The target was a DUF6895 domain-containing protein from Lacticaseibacillus sharpeae.

Target sequence: MDAYVITHSVFYMTDSGTQMITDRHLRKSIRLLLIAIIANNYLEENIDILAEAILGLCFIQPDKVEMSFIDSAIEYILSKQNLDGSFYGPKSNELRNLSEFEKKYHTTLVVLGVLNAYKRKEYSSNY

Starting minibinder: MSDISSERPSRLLRKLLAILSKSSPDDNEVVFEDSDGEVYVMVEDDDGFDLTRLDPDTGEPVEEDRIEIRLEGDKLVIRRVS

A model of the two together, with the target as the first chain:
């Protein structure tokens, strides 16, 4: 499955979470695709794609069950945080040809995006 | 010189619609094809989600390949059936 086609389409269609995907059936189909991406990448431990799929879920109006799912997935990602606060995305064997910056840059930014999107949802609920 | 490192939004949307081209109008399922040509169905029910590969000859789910996705308490549990 071309996971980045799916996640980047969501980012585009929702303008990074500021707009709703108005076609309900498309939104529900994308929801299921994002959960499938999470399941596959949880088993393969690809933090970059996992974080992008979670961010996509945050952008398409997750329900209460999905927020619990997102919560659990974020805890998993945070358990993989490097000592310096960054995250590796590619699997270990894929990292051997990359600089330290390249190994960490994109994935760390995506995880920060997830934490920001999650915090905004929690913040609006508590005020 | 063209910017070959960026994907146009319209191209992304066409690729997404191609991924969904085999899917049905049922809101609780999606049928999609991966980059290797394997076809999957993702179904939501009361217990959670099931991700299953479809047999290319019969179009039926291959039950021994099913992945279960559940929340057990507050923990995500993802398991292969076999």

Every structure and binding outcome here was a prediction from a modeled interface, not a measurement.

## Step 1: D34Y and L51R

Binder Asp34 grazed target Met1, and Leu51 packed against target Ala36. Against the starting design, the first baseline, D34Y and L51R were predicted to leave a far poorer binder and were dropped. No reliable pose emerged. A long, charged arginine probably suited the nonpolar surface at Ala36 badly, though the tyrosine may also have interfered.

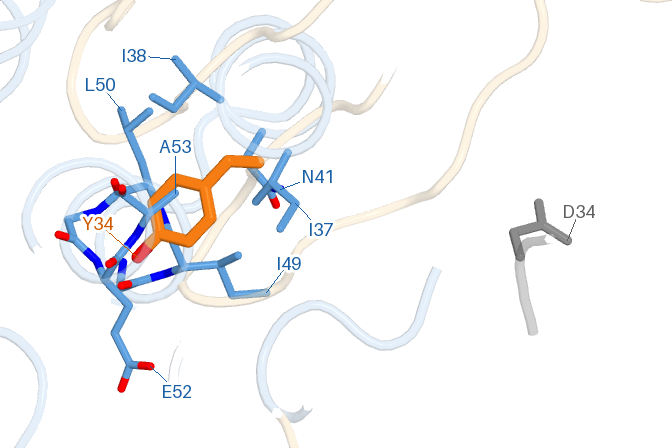
D34Y laid onto the baseline pose near target Ile37, Asn41 and Glu52, with the old side chain gray, the new one orange and target residues blue. Here and below, any dashes link polar atoms that lie close in one sampled model; a bond that most other predictions lack is treated as absent in the text.

## Step 2: D27A, E29D and K75R

Binder Asp27 formed a salt bridge with target Arg24, hydrogen-bonded to His25 and packed against Lys28. Binder Glu29 and Lys75 only brushed target Leu32 and Ser72, respectively. The variant was predicted to bind much more loosely and was discarded. Ala27 made just a backbone hydrogen bond to Lys28, while the other two contacts stayed marginal. Removing a carboxylate from this basic patch was the likeliest cost.

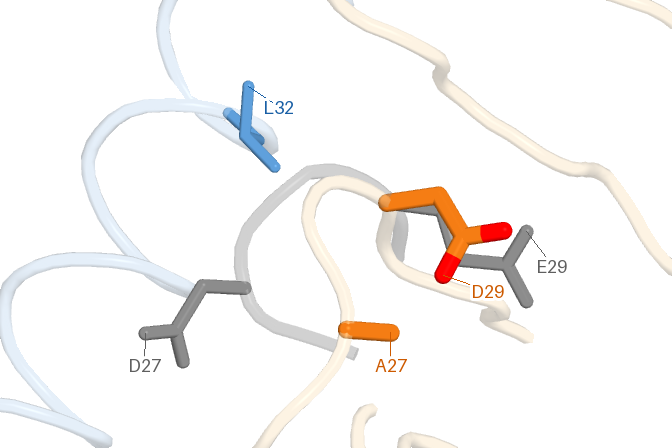
D27A and E29D near target Leu32, with the old binder laid onto the new pose.

## Step 3: L16G, L20D and L76K

Binder Leu16 rested on target Ser9 and Ile30, and Leu20 on Ser29 and Leu33. Binder Leu76 packed against target Tyr42 and Phe69, with a backbone hydrogen bond to Ser72. Together the changes made for a far worse predicted binder, so the baseline stood. The complex could not be modeled with confidence. Glycine removes packing and destabilizes helices, and burying charges is costly, so any of the three could have been responsible.

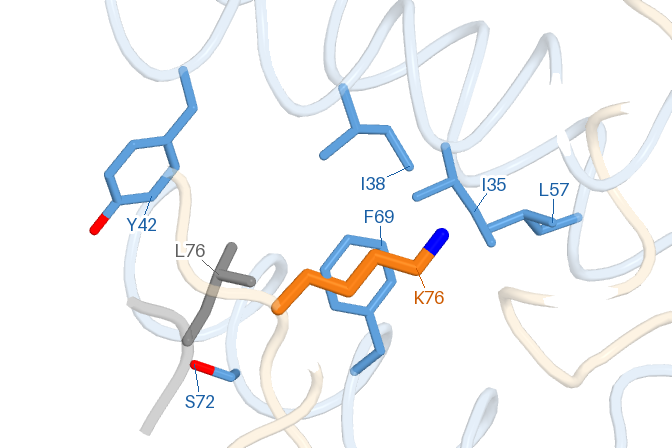
L76K laid onto the baseline pose near target Tyr42, Phe69 and Ser72.

## Step 4: K15R, S24T and E29A

Binder Lys15 lay against target Val5, Ser24 made a backbone hydrogen bond to His25, and Glu29 grazed Leu32. Predicted binding was about unchanged, and the baseline was retained. Each new residue reproduced its predecessor's contact. Arginine resembles lysine, threonine resembles serine, and position 29 had little contact to lose, which probably explained the tolerance.

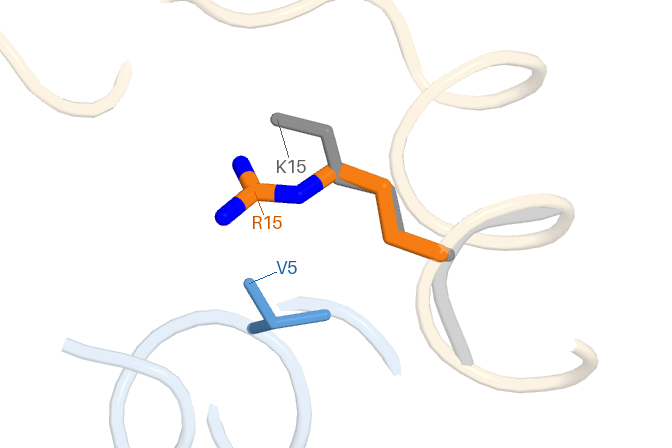
K15R beside target Val5.

## Step 5: L12F and L71F

Binder Leu12 packed on target His8 and made a backbone hydrogen bond to Ser9, while Leu71 touched Ser68 and Phe69. The variant was predicted to bind more loosely and was set aside. Phe71 kept the same partners, but Phe12 moved to target Val5. Binder Ile19 lost Val5, and Leu76 lost target Tyr42. The larger rings seemed to displace neighboring contacts instead of adding to them.

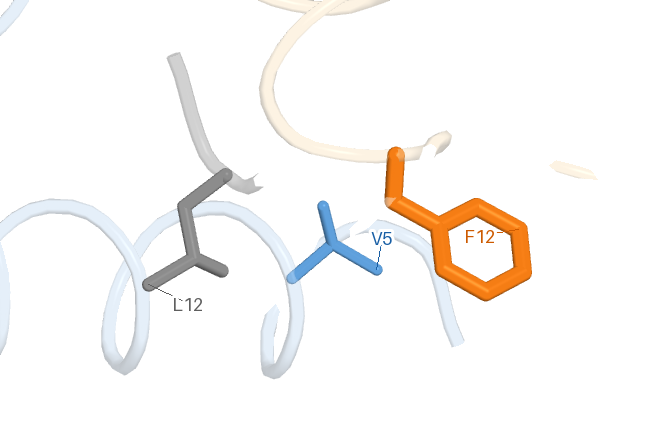
L12F beside target Val5, with the old binder laid onto the new pose.

## Step 6: V30S and L71H

Binder Val30 sat against target Leu32 and Leu33, and Leu71 against Ser68 and Phe69. In the prediction, this pair made for a much worse binder, and it was rejected. There was no trustworthy pose to inspect. Both changes put polar groups against largely nonpolar surfaces, where they might have shed water without finding hydrogen-bond partners.

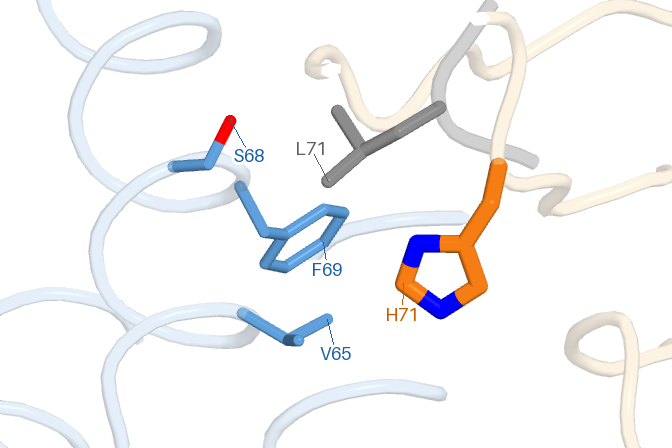
L71H near target Val65, Ser68 and Phe69.

## Step 7: L12M and D27G

Binder Leu12 contacted target His8 and Ser9, and Asp27 engaged Arg24, His25 and Lys28. Against the baseline, the changes were predicted to leave a poorer binder and were not kept. Met12 preserved the leucine's contacts, whereas Gly27 only skimmed target Lys28, Ser29 and Leu32. Binder Ser24 also lost its hydrogen bond to His25. As in step 2, suspicion fell on the missing aspartate, although neither step isolated it.

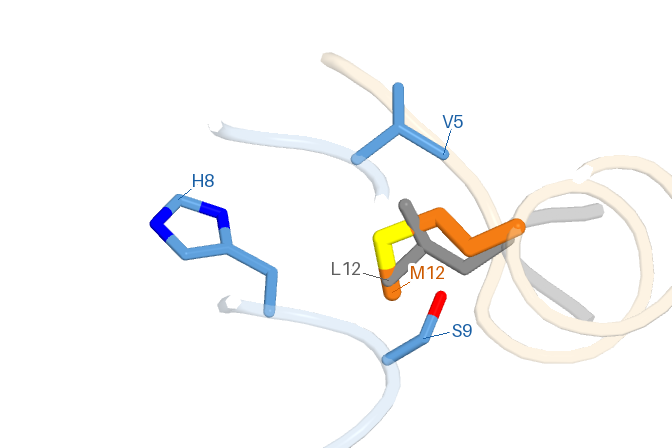
L12M near target Val5, His8 and Ser9.

## Step 8: V30Y, F32V and E44Y

Binder Val30 packed on target Leu32 and Leu33, Phe32 covered Leu33 and Ala36, and Glu44 formed a salt bridge with Arg31. The variant was predicted to bind far more loosely, leaving the baseline in place. It had no dependable pose. Crowding at position 30, a gap at 32 and the loss of a charge pair were all plausible causes.

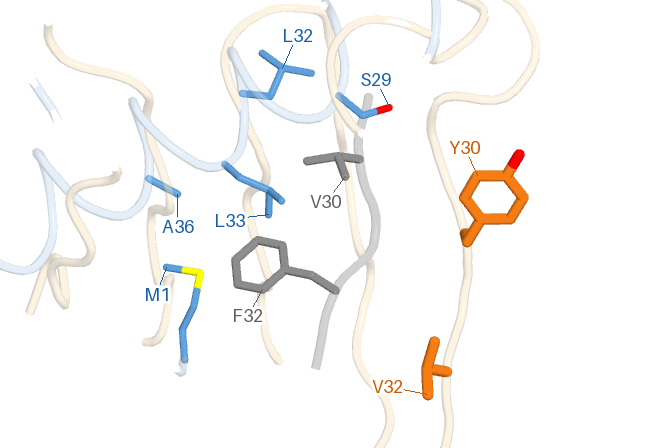
V30Y and F32V laid onto the baseline pose near target Leu32, Leu33 and Ala36.

## Step 9: E29R and F32H

Binder Glu29 lay at the fringe of target Leu32, and Phe32 packed on Leu33 and Ala36. These changes made for an essentially unchanged predicted binder, and the baseline stayed. Arg29 remained peripheral. His32 kept Ala36 but gave up Leu33, which binder Ile19 picked up. A flat, mostly neutral histidine ring could apparently stand in for phenylalanine, with gains and losses elsewhere roughly balancing.

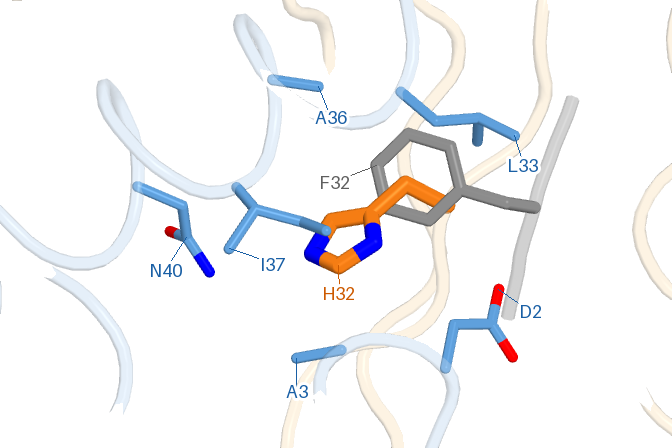
F32H near target Leu33, Ala36 and Asn40, with the old binder laid onto the new pose.

## Step 10: L12T, L13Y and F32R

Binder Leu12 contacted target His8 and Ser9, Leu13 lightly touched Ser9 and Met13, and Phe32 rested on Leu33 and Ala36. The changes were predicted to leave a far poorer binder and were abandoned. No convincing pose was found. Arginine, unlike histidine, brought a full charge to a nonpolar patch, but the helix-disfavoring threonine or the bulky tyrosine could also have mattered.

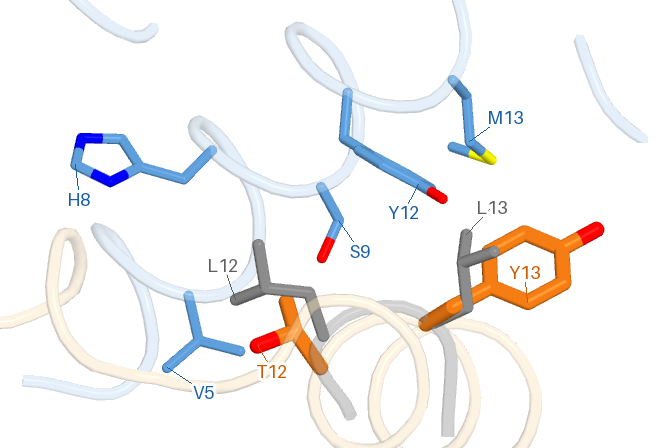
L12T and L13Y near target His8, Ser9 and Met13.

## Step 11: P9R, K15I and M42I

Binder Pro9 packed on target Tyr12, Lys15 on Val5, and Met42 across Leu32, Ile35 and Ala36. Binding was predicted to be looser, so the variant was dropped. Arg9 and Ile15 kept their partners, but Ile42 no longer reached Ile35, and binder Ile19 lost target Val5 and Ile6. New backbone hydrogen bonds to target Met1 apparently did not compensate. Branched isoleucine may have lacked the reach of methionine.

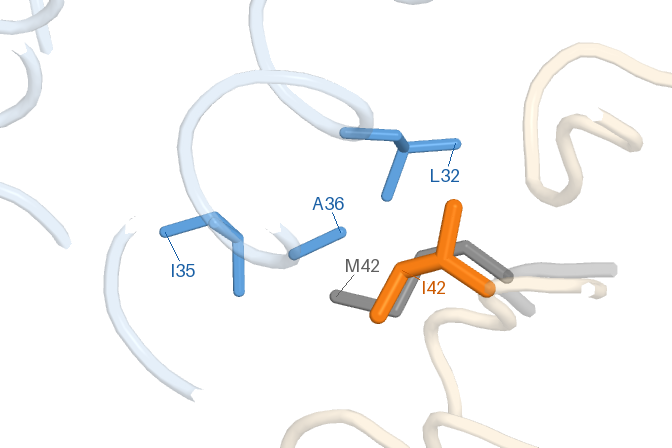
M42I near target Leu32, Ile35 and Ala36.

## Step 12: K22V and L76Y

Binder Lys22 had no stable target contact. Leu76 packed on target Tyr42 and Phe69 and made a backbone hydrogen bond to Ser72. The pair made for a better predicted binder and became the baseline.

Val22 brushed target Met1 and Leu33, while Tyr76 packed on Ser68 and Phe69 and kept the Ser72 bond. The pose shifted: in the binder's helix, Leu12 left target His8 and Ser9 for Met13, and Leu13 settled on Ser9. Aromatic packing, the new nonpolar loop residue and the reseated helix could each have contributed.

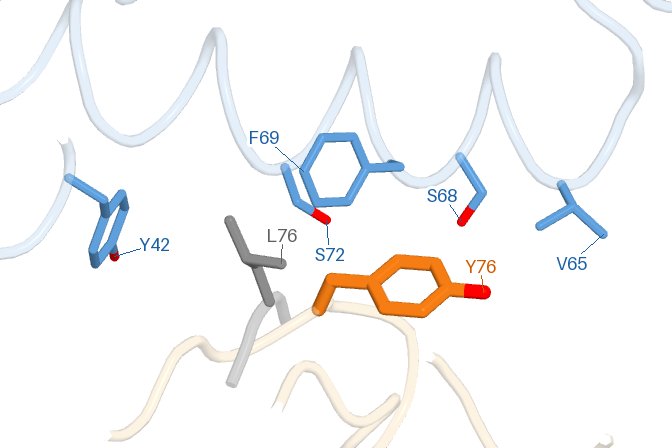
L76Y near target Tyr42, Ser68, Phe69 and Ser72.

## Step 13: E29K and K75R

Binder Glu29 still grazed target Leu32. Binder Lys75 now packed against target Glu75 and formed a salt bridge with it. Against the new baseline, the changes were predicted to leave a poorer binder and were not adopted. Lys29 stayed marginal, and Arg75 kept the salt bridge without the packing. The binder's helix also slid back toward its starting contacts, a shift these small local differences did not explain.

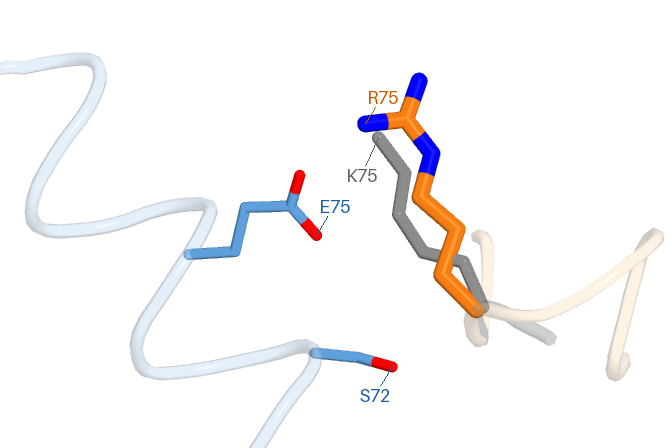
K75R near target Ser72 and Glu75.

## Step 14: D27F and L71S

Binder Asp27 engaged target Arg24, His25 and Lys28, while Leu71 now only skimmed Ser68. The variant was predicted to bind far more loosely and was discarded. Neither new residue held a lasting contact, and the pose moved, separating binder Leu12 from target Met13. Phenylalanine could not supply the aspartate's polar interactions, a likely cost, though serine may also have weakened the binder's own packing.

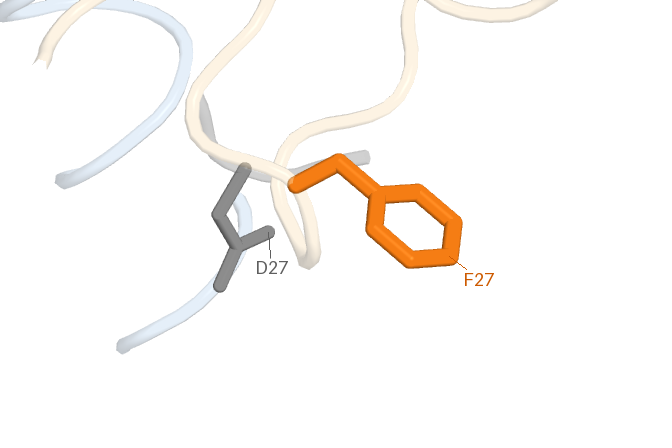
D27F, with the old binder laid onto the new pose and no target residue close enough to draw.

## Step 15: L20M, S35E and F49W

Binder Leu20 lightly touched target Met1, Val5 and Ile6. Ser35 shared a backbone hydrogen bond with Met1, and Phe49 packed on Leu32 and Ile35. The three changes made for a better predicted binder and were carried forward as the baseline.

Met20 packed properly against the residues leucine had only brushed. Trp49 left Leu32 but spanned target Ile35, Val65 and Phe69. Glu35 kept the backbone bond and packed on target Asp2, despite their like charges. Binder Glu44 switched its salt bridge from target Arg31 to Lys28. Fuller nonpolar packing probably drove the gain, though no change was tested alone.

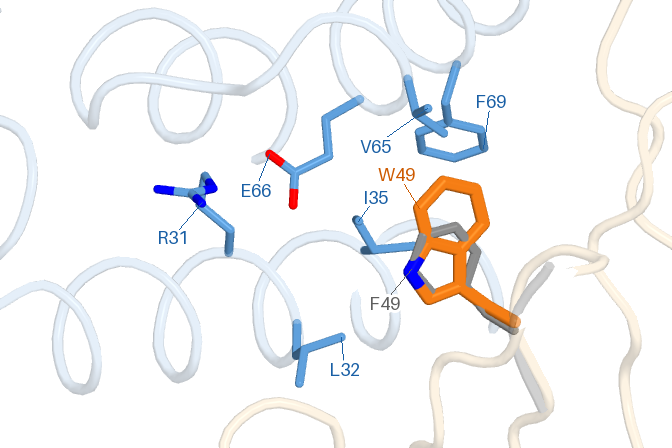
F49W near target Leu32, Ile35, Val65 and Phe69.

## Step 16: V30W, Y40H and Y76S

Binder Val30 packed on target Leu32, Tyr40 on Asn40, and Tyr76 on Ser68 and Phe69, with its backbone bonded to Ser72. The changes were predicted to leave a much poorer binder and were rejected. The modeling gave no credible pose. Serine removed most of the packing surface at position 76, and tryptophan may have overfilled position 30, as tyrosine might have in step 8.

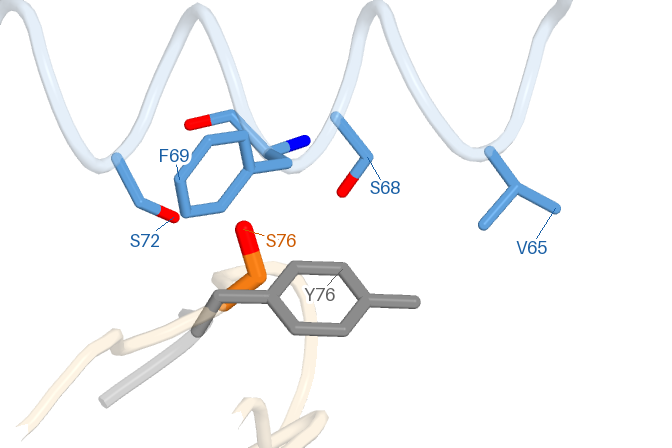
Y76S laid onto the baseline pose near target Ser68, Phe69 and Ser72.

## Step 17: V31R and L51I

Binder Val31 had no consistent target contact, and Leu51 packed on target Ala36 and Asn40. Predicted binding was far looser, so the baseline held. Arg31 found no partner, and Ile51 kept only Ala36. Binder Leu12 and Leu13 both lost target Met13. Altered strand packing may have spread to the helix, but the local contacts hardly accounted for so large a loss.

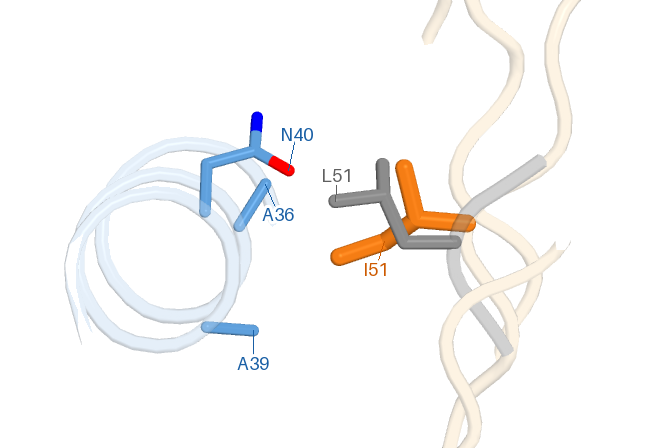
L51I near target Ala36, Ala39 and Asn40.

## Step 18: E29Q and E33L

Binder Glu29 brushed target Leu32, and Glu33 shared a backbone hydrogen bond with Met1. The pair made for a far worse predicted binder and was dropped. Gln29 remained marginal, while Leu33 of the binder lost the Met1 bond. Binder Leu13 also parted from target Ile21 and Leu26. Leucine has the same backbone groups as glutamate, so the effect was presumably indirect, through the strand's position.

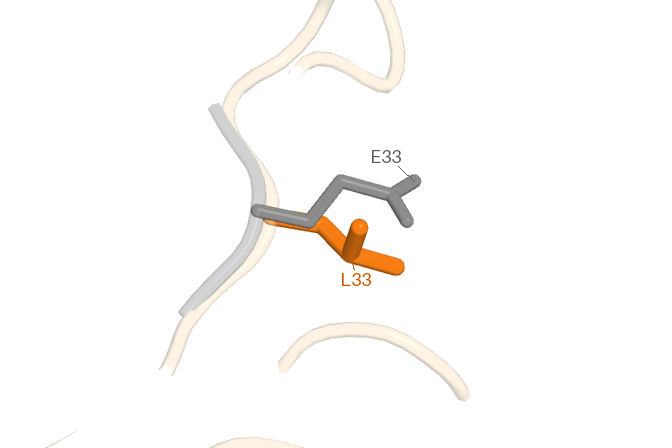
E33L, with no target residue close enough to draw.

## Step 19: S6P and L13E

Binder Ser6 grazed target Thr22, while Leu13 nestled among Ser9, Met13, Ile21, Leu26 and Ile30. The changes were predicted to leave a poorer binder and were not kept. Neither new residue stayed in contact, and binder Arg14 lost its salt bridge to target Asp23. A carboxylate was probably unwelcome in that mostly nonpolar pocket, although proline could also have disturbed the helix.

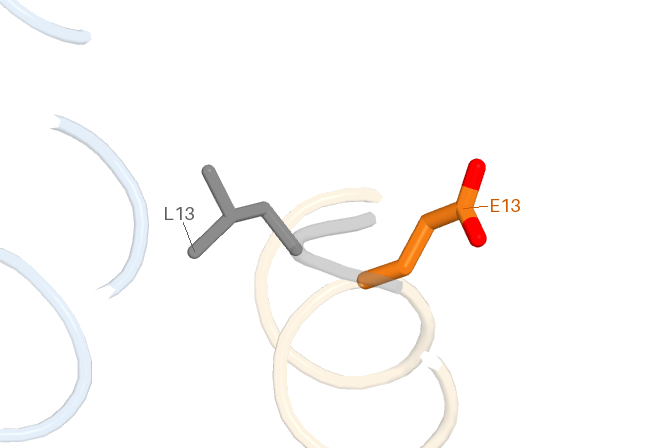
L13E, with the old binder laid onto the new pose and no target residue close enough to draw.

## What the predictions favored

The best design came from step 15 and carried L20M, K22V, S35E, F49W and L76Y. It was predicted to bind far better than the start, with a confidently modeled interface.

Final sequence: MSDISSERPSRLLRKLLAIMSVSSPDDNEVVFEDEDGEVYVMVEDDDGWDLTRLDPDTGEPVEEDRIEIRLEGDKYVIRRVS

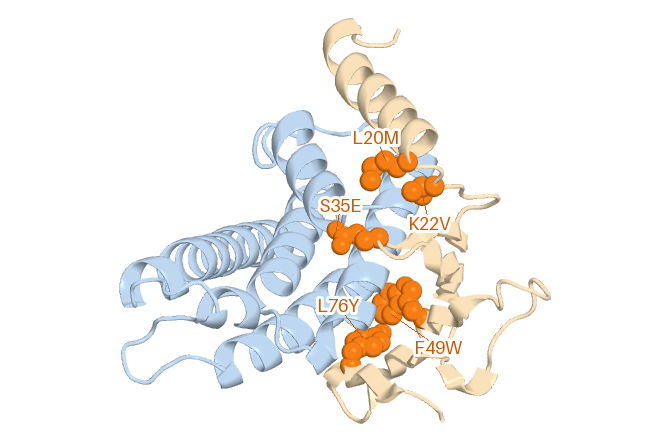
The final complex, with the target pale blue, the binder pale orange and the side chains that differ from the start shown as orange spheres.

Because changes always came in groups, preferences at single positions remained inferences. The predictions favored broad nonpolar coverage of the target's helices. From the binder's helix, Leu13 filled the pocket around target Met13, Ile21, Leu26 and Ile30, and flexible Met20 covered Met1, Val5 and Ile6. From its sheet, compact Val30, the ring at position 32, and Met42 and Leu51 covered target Leu32, Leu33, Ile35 and Ala36. Large aromatics at binder positions 49 and 76 suited the surface around target Phe69.

Around this core, the models favored complementary polar groups: binder Asp27 by target His25, Arg14 by Asp23, Glu44 by Lys28, and Lys75 by Glu75. Binder residues 33 to 35 added backbone hydrogen bonds to target Met1.

The predictions argued against putting charges into the nonpolar core, replacing Asp27, making position 30 bulky or polar, and making position 76 small or charged. Even mild-looking changes called for caution, since several coincided with the binder's helix losing its seat on target Met13.